The target was a 4'-phosphopantetheinyl transferase family protein from an unclassified Paenibacillus.

Target sequence: MIKLYFEETDNAKAHSEMICRRILGKYLNTDGDNLIIHKAEFGKPYLRDYPKVHYNISHTNGVLVCAIADEPVGVDIENIKSFNRLIVERFFTKSEQDYILNNEEDQDERFALIWTKKEAYVKWIGKGLSIPFESFDVLNNNGVPYIYSFLHDKNCISICIKESKLIDRCDLLTC

Starting minibinder sequence: QRFRLSDEYIDLLEAIVEYDDDIDKRSLKRLMRRVARANGRDSGNSPDFVEELLEFAENVDSAALAFVLAAILEELRRRR

This is the structural model for those sequences.
């Protein structure tokens, strides 16, 4: 099961560590301020004392998301807004470019979908700096990894994980 | 061409910064000015600048930004 927390905040970037610790503390039924967070070789944060608990965070204006699973997971959230053609042409695969550019009415949403899928994929691998975006295709994979995508309040969210799982949507008030 | 490739990554970096909401704009503006000054030059860039850029790239939440910064760093290292 993937636990997916959504937290609205006035300044998600400035408060991201505090909110992340609250989410992890709630999930683990412990004081989040006592969690020891280290960074892996390529900067991905992990819990020193909970090696079977994997998480990843992402934030956009006004919202932070945290995905928690029993295996490595990547998550990305982006507000749907005017797409960038330079990123599409120089950074995406040909099939991804065609998906975005061949439908003039949905380009912003299609861009956010591809962008969040690619970000979630790289964050799932956890190799950060070493993976060119044009070297993999999020529309034409062999079902590994699974990349779940959906819309929430004008945001596109993508979650990447190796094995298919149910997604349980939470927040600090309701879960 | 080499500096043509670096210019391409700088343009891509600027596009990513404009799009991605997660980026600390203040710190990144400082780094981008240093990258622009180093671009296409046999620069006297100090080890401190290269190290600062590496540390920034390792601490961003955007994988696309981290990749583009790493590509710029590799180009800068090759020109030494």
């Amino acid at each position: 099961m993937i636990k997916l927390y959504f937290e609205e905040t006035d300044n998600a970037k400035a408060h991201s560590e505090m909110i992340c610790r609250r989410i992890l503390g709630k999930y683990l039924n412990t004081d989040g301020d006592n969690l020891i967070i280290h960074k892996a070789e390529f900067g991905k944060p992990y819990l020193r004392d909970y090696p079977k608990v994997h998480y990843n965070i992402s934030h956009t204006n006004g919202v932070l998301v945290c995905a928690i699973a029993d295996e490595p997971v990547g998550v990305d959230i982006e507000n749907i807004k005017s797409f960038n053609r330079l990123i599409v042409e120089r950074f995406f695969t040909k099939s991804e470019q065609d998906y975005i550019l061949n439908n003039e009415e949905d380009q912003d949403e299609r861009f956010a979908l591809i962008w969040t899928k690619k970000e979630a994929y790289v964050k799932w691998i956890g190799k950060g700096l070493s993976i060119p975006f044009e070297s993999f295709d999020v529309l034409n994979n062999n079902g590994v990894p699974y990349i779940y995508s959906f819309l929430h309040d004008k945001n596109c969210i993508s979650i990447c994980i190796k094995e298919s799982k149910l997604i349980d949507r939470c927040d600090l008030l309701t879960c | 061409q080499r500096f043509r490739l670096s210019d391409e990554y700088i343009d891509l970096l600027e596009a990513i910064v404009e799009y991605d909401d997660d980026i600390d704009k203040r710190s990144l503006k400082r780094l981008m000015r240093r990258v622009a000054r180093a671009n296409g030059r046999d620069s006297g860039n100090s080890p401190d600048f290269v190290e600062e850029l590496l540390e920034f790239a390792e601490n961003v939440d955007s994988a696309a930004l981290a990749f583009v910064l790493a590509a710029i760093l590799e180009e800068l290292r090759r020109r030494r």

All structures and changes in binding described here were computed, and none was checked by experiment.

## Design 1: A57G+S62A

In complex with the target, A57G+S62A was predicted to reduce affinity greatly. In the starting binder, A57 in helix 3 rested against target L129, and the loop residue S62 hydrogen-bonded to target E119. The variant could not be placed reliably, but losing both a packing methyl group and a hydroxyl was a plausible cause. The starting binder remained the parent sequence, the one to which new mutations were applied.

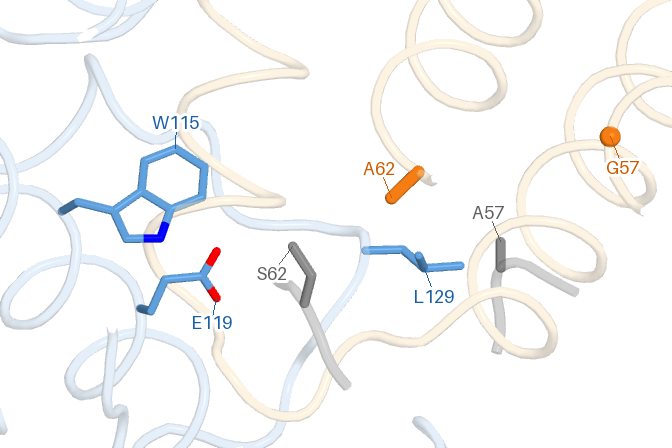
A57G+S62A laid onto the parent pose near target W115, E119 and L129, with old side chains gray, new ones orange and target residues blue. In every panel, a dashed line is a polar contact in that particular model; only those that persist from model to model count as bonds in the text.

## Design 2: S62Y+A64Y

The S62Y+A64Y variant was predicted to bind far less strongly than the parent sequence. Binder A64, in helix 4, had nestled against target F91, W115 and F133 while its backbone hydrogen-bonded to target E119. No dependable pose emerged. A tyrosine may have been too large for that site, although the loss of binder S62 could also have contributed.

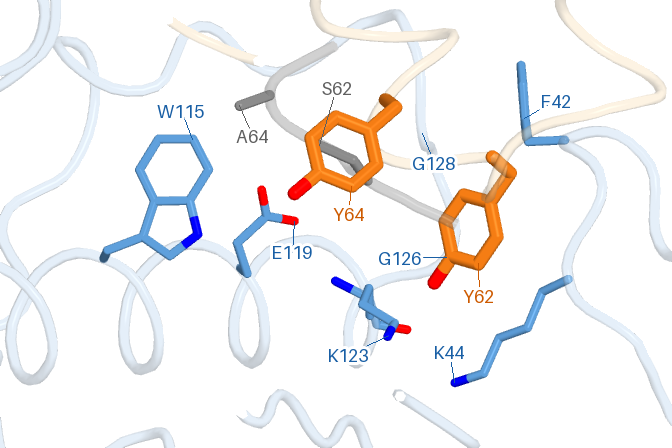
S62Y+A64Y laid onto the parent pose near target F42, W115, E119 and K123.

## Design 3: A63Y+F67L

A63Y+F67L was computed to be a probable impairment. Both positions lay in binder helix 4, where A63 had touched target V122 and F133, and F67 had lain against target F91, I131 and P132. The new pose was uncertain, so crowding at 63 and the loss of an aromatic face at 67 both remained possible explanations.

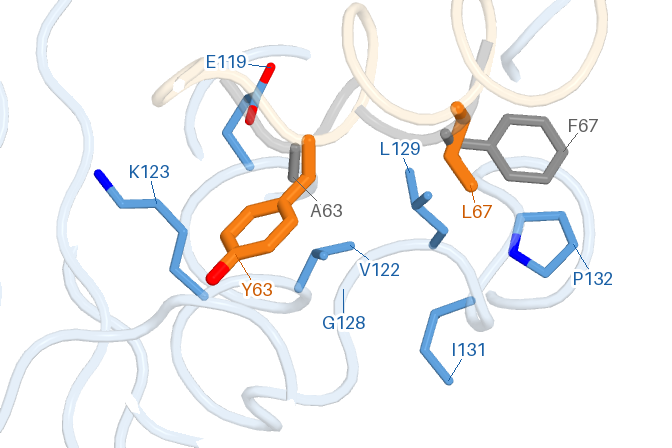
A63Y+F67L beside target E119, V122, I131 and P132.

## Design 4: D21E+A63R

Applied to the parent sequence, D21E+A63R strongly disfavored predicted binding. The binder's loop residue D21 had formed a hydrogen bond with target T60 and a salt bridge with target K81. Glutamate kept the charge but lengthened its reach, while arginine put a long, charged chain where binder A63 had met nonpolar side chains. Either could have disturbed the fit, and there was no trustworthy pose to examine.

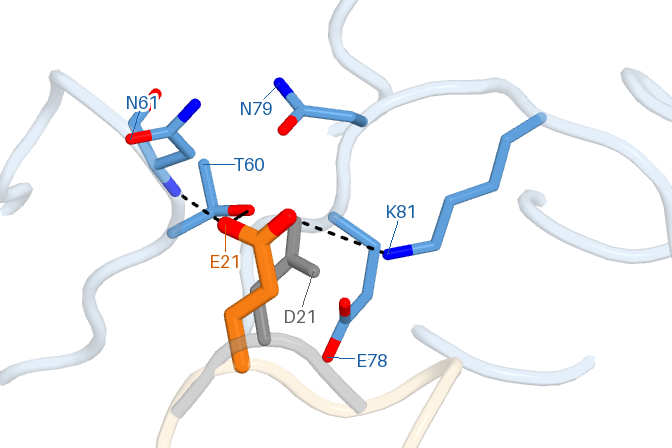
D21E beside target T60, N61, E78 and K81.

## Design 5: A63F+A64L

A63F+A64L in the binder was expected to lower affinity. Both alanines had hydrogen-bonded to target E119 through their backbones, which required helix 4 to approach closely. The variant's placement was unresolved, but larger side chains may have prevented that approach even though they were as nonpolar as the surrounding patch.

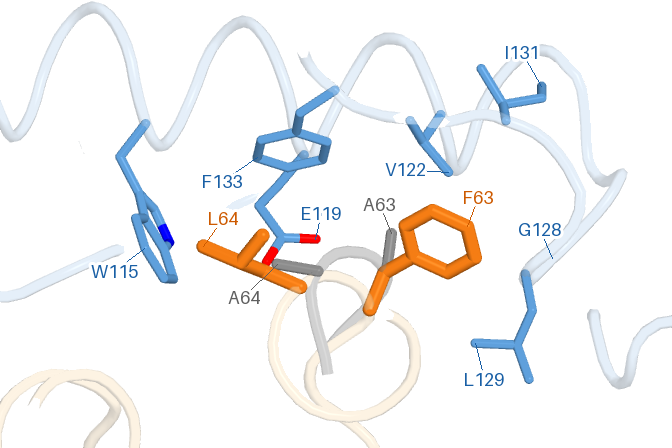
A63F+A64L near target W115, E119, V122 and F133.

## Design 6: L28Y+R79A

With L28Y+R79A, predicted binding got better. Neither binder position, 28 in helix 2 or 79 in helix 4, contacted the target consistently before or after. Elsewhere, binder D21 gained a backbone hydrogen bond to target E78. An indirect effect on the binder's shape was possible, but contacts at the mutated sites did not explain the gain. Both mutations were carried into the new parent sequence.

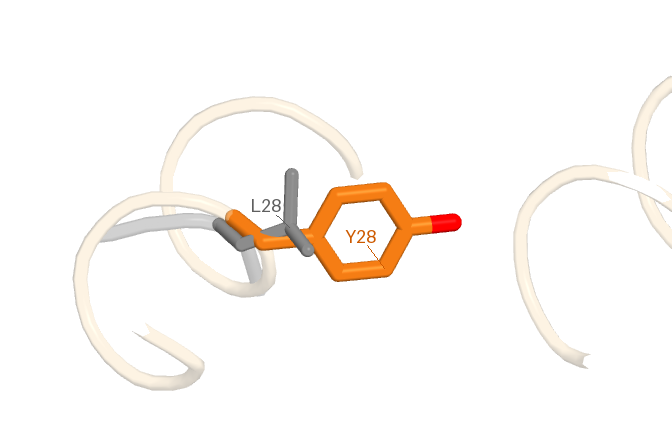
L28Y, with no target residue near enough to be drawn.

## Design 7: D11F+A15W

For the modelled complex, D11F+A15W was an affinity-neutral change. In binder helix 1, D11 had only grazed target L86, whereas F11 lay against target N84 and L86. Binder W15 kept alanine's contact with target I87 and also reached target F83, N84, F111 and W115.

Meanwhile, binder E8, I16 and D20 lost their packing against target R90, F91 and W115, respectively. The rings may therefore have traded old contacts for new ones, and neither was kept.

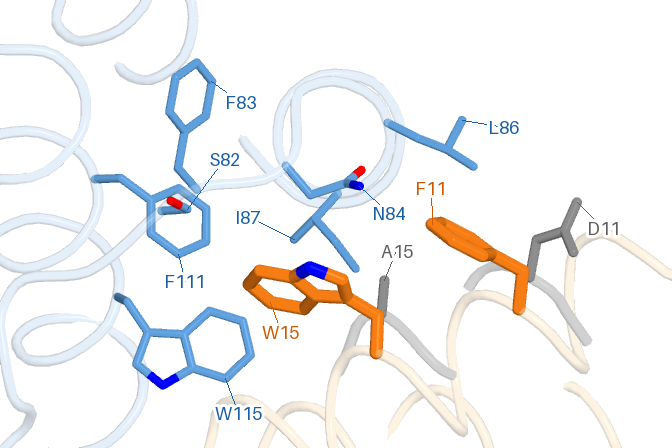
D11F+A15W among target F83, N84, L86, I87, F111 and W115.

## Design 8: E58F+D61P

The E58F+D61P variant was predicted to bind about as strongly as the parent sequence. Binder E58, in helix 3, had brushed target F42 and G43, and phenylalanine settled against these and target K39. In the following binder loop, P61 lightly touched target E119 and K123, where aspartate had made no lasting contact. The added contact brought no evident benefit, and the parent sequence stood.

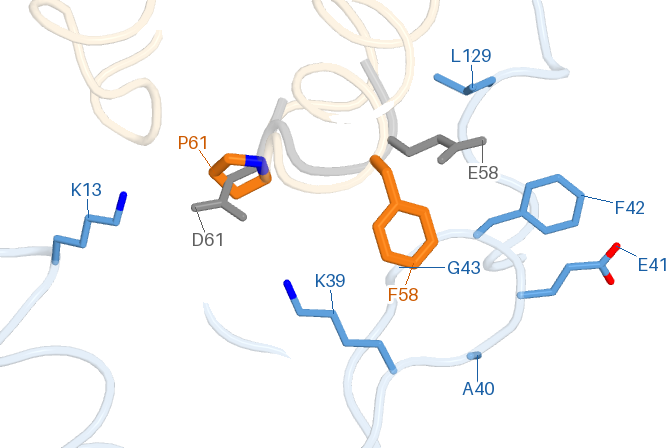
E58F+D61P near target K39, F42, G43 and L129.

## Design 9: D21V+F67Y

D21V+F67Y was a probable wash in the prediction. Binder Y67 preserved the ring's contacts with target F91 and P132, reached target I131 and hydrogen-bonded to target E134. Binder V21, however, lost aspartate's polar links to target T60, E78 and K81. A gain at one site may have offset a loss at the other, but neither mutation was tested alone or retained.

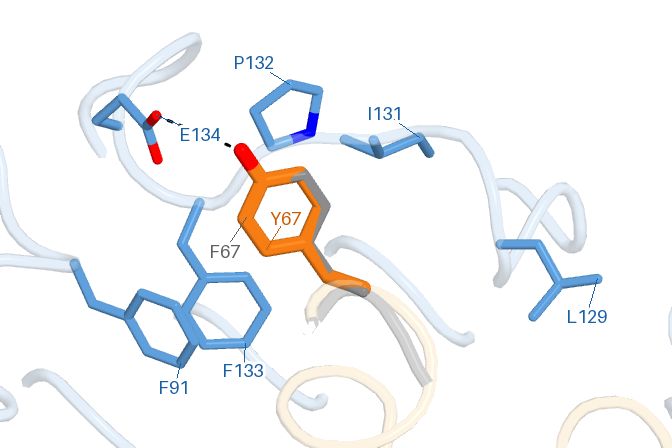
F67Y beside target F91, I131, P132 and E134.

## Design 10: E58S+A64R

Introduced into the parent sequence, E58S+A64R disfavored computed binding. Binder R64 still touched target W115 and F133, but lost alanine's contact with target F91 and its backbone hydrogen bond to target E119. Serine at binder position 58 gave up only glancing contacts, so a poor fit of arginine among the aromatic rings seemed the likelier cause.

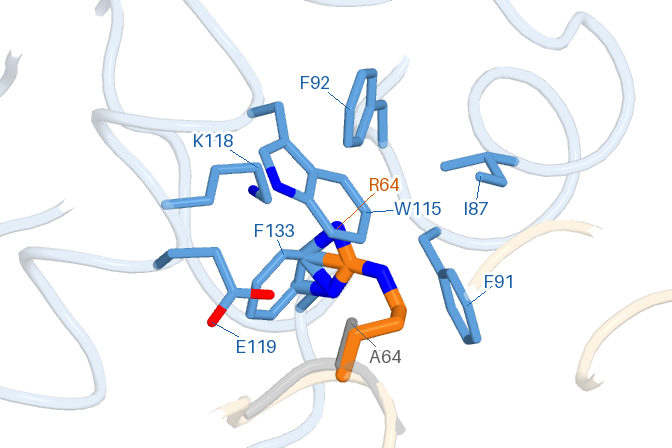
A64R among target F91, W115, E119 and F133.

## Design 11: L12K+A64R

L12K+A64R was expected to lower affinity sharply. Binder L12, in helix 1, had covered target I87 and F91, so both mutations brought positive charge to the same nonpolar surface. No reliable pose was found. The drop exceeded that for E58S+A64R, suggesting that lysine at 12 carried a cost of its own, perhaps that of pulling a charge out of water.

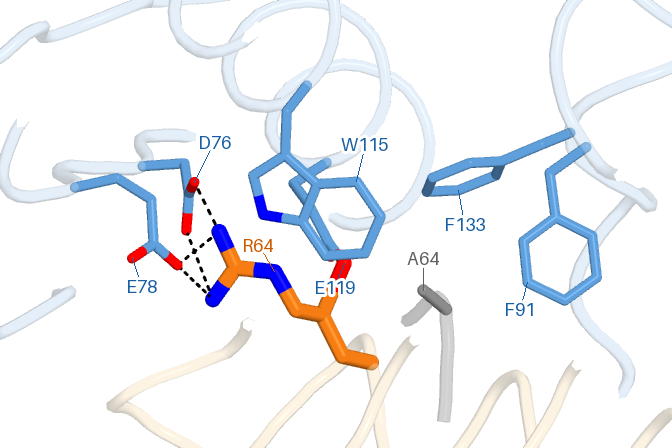
A64R near target E78, F91, W115, E119 and F133.

## Design 12: I16M+D20W

When it came to I16M+D20W, modelled binding got worse. In binder helix 1, M16 retained isoleucine's contacts with target I87, F91 and W115. In the adjoining loop, W20 removed a negative charge near target E78 and E119 and hydrogen-bonded to the latter.

That looked favorable locally, but binder E8 lost its salt bridge to target R90, and binder D22 lost a hydrogen bond to the backbone of target H59. Accommodating the new side chains may have unsettled the wider interface.

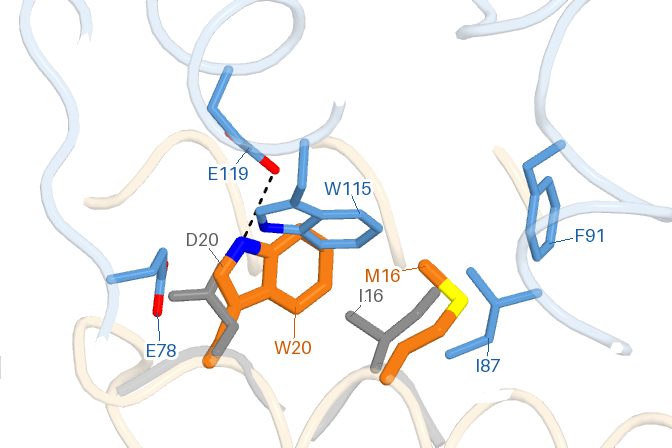
I16M+D20W near target E78, I87, F91, W115 and E119.

## Design 13: D20N+S62R

In the complex, D20N+S62R was predicted to be affinity-neutral. Binder N20 removed a negative charge facing the target's acidic residues. Binder R62 exchanged serine's hydrogen bond to target E119 for salt bridges with target D76 and E78 and a hydrogen bond to the backbone of target I77.

A long side chain could thus fit at 62, at least alongside N20. However, binder D21 lost its hold on target T60 and its backbone bond to target E78, possibly cancelling the benefit. The parent sequence was unchanged.

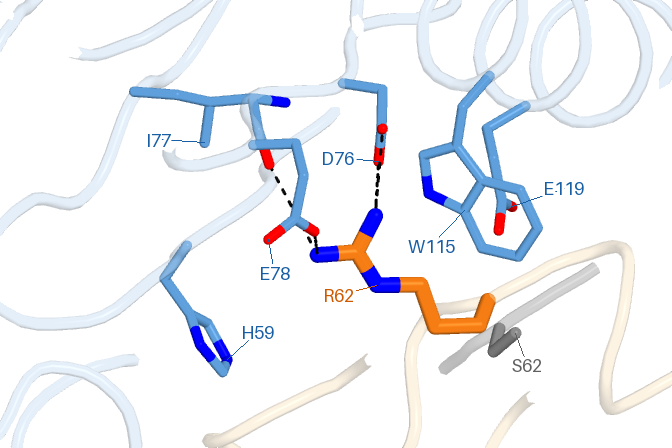
S62R beside target D76, I77, E78 and E119.

## Design 14: Y19F+A64G

The Y19F+A64G variant was computed to bind less strongly than the parent sequence. In binder helix 1, F19 kept tyrosine's contacts with target E78, K81, F111 and W115 and added target A112. Binder G64 kept the backbone bond to target E119 but no longer packed against target F91, W115 or F133. The missing methyl group, perhaps with glycine's tendency to loosen helices, was the more plausible cause.

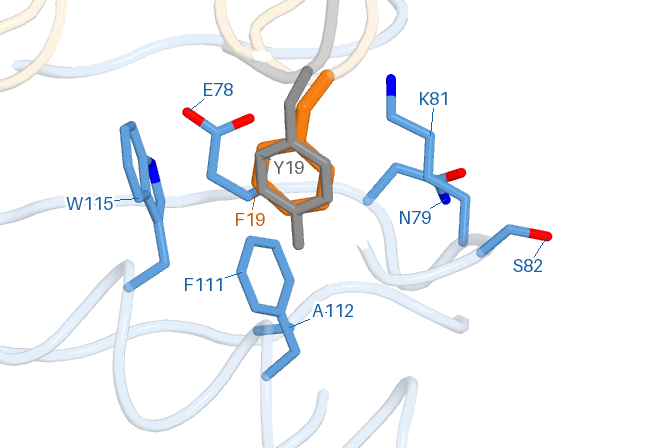
Y19F among target E78, K81, F111, A112 and W115.

## Design 15: E8Q+A15I

The prediction for E8Q+A15I was a probable impairment. In binder helix 1, Q8 made only a hydrogen bond to target R90, where glutamate had formed a salt bridge. Binder I15 extended its contacts from target I87 to N84 and L86, but binder A64 and D20 drew away from target F91 and W115, respectively. Since tryptophan had been tolerated at 15, size alone was an unlikely explanation. Isoleucine's branched shape or the lost charge may have mattered.

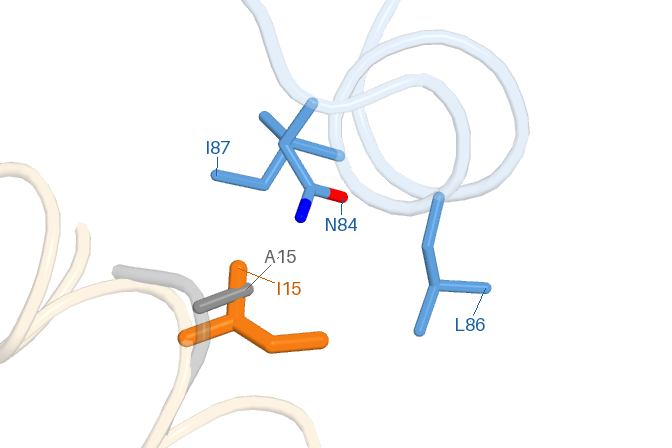
A15I beside target N84, L86 and I87.

## Design 16: D21L+S62A

Applied to the parent sequence, D21L+S62A disfavored predicted binding. Binder L21 leaned on target N61 in place of aspartate's polar links to target T60, E78 and K81, and binder A62 lost serine's hydrogen bond to target E119. A nonpolar residue at 21 had been tolerated in D21V+F67Y, but here no new polar bond appeared that might compensate.

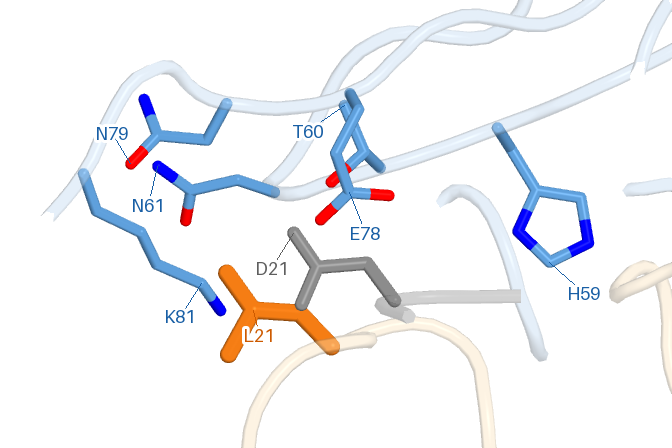
D21L near target T60, N61, E78 and K81.

## Design 17: I23E+R80Q

I23E+R80Q was expected to raise affinity greatly. The binder's loop residue I23 had no persistent target contact in the parent sequence, whereas E23 lay against target K13 and hydrogen-bonded to target H59. Binder D22 gained a salt bridge to target K13, and binder A63 gained packing against target E119. The improvement came even though binder E8 parted from target R90 and binder I16 from target W115.

Binder position 80 had no stable target contact with either side chain. A better match between the acidic loop and the target's lysine was therefore the likelier explanation, although I23E was not tested alone. Both mutations were kept.

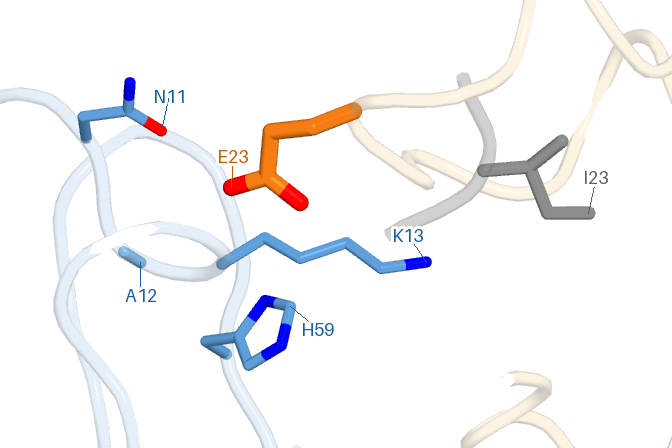
I23E near target N11, A12, K13 and H59, with the old binder laid onto the new pose.

## What the predictions favored

The best design overall was the starting binder with I23E+L28Y+R79A+R80Q. It had a confidently modelled interface and was predicted to bind far better than the start.

Final sequence: QRFRLSDEYIDLLEAIVEYDDDEDKRSYKRLMRRVARANGRDSGNSPDFVEELLEFAENVDSAALAFVLAAILEELRRAQ

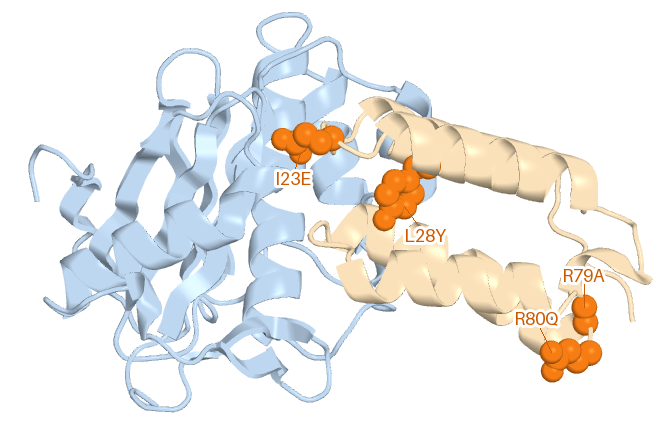
The whole final complex, with the target pale blue, the binder pale orange and the side chains that differ from the start as orange spheres.

The predictions favored a nonpolar face on binder helix 1, with L12, A15 and I16 covering the patch around target I87 and F91, and an aromatic ring at 19 against target F111 and W115. In helix 4, they favored alanines at 63 and 64, whose backbones bonded to target E119, and an aromatic residue at 67 against target F91 and P132.

The binder's loops supplied polar contacts. S62 hydrogen-bonded to target E119, and acidic side chains were favored from 21 to 24: D21 met target T60 and K81, D22 and D24 formed salt bridges with target K13, and E23 bonded to target H59. Binder Y28, A79 and Q80 accompanied the gains without a clear interface role.

The changes to avoid, inferred throughout from paired mutations, were larger side chains at binder positions 63 and 64, glycine at 64, lysine at 12, and removal of the loops' polar bonds without replacement. Extra aromatic contact at 11, 15 or 58 was tolerated but brought no predicted gain.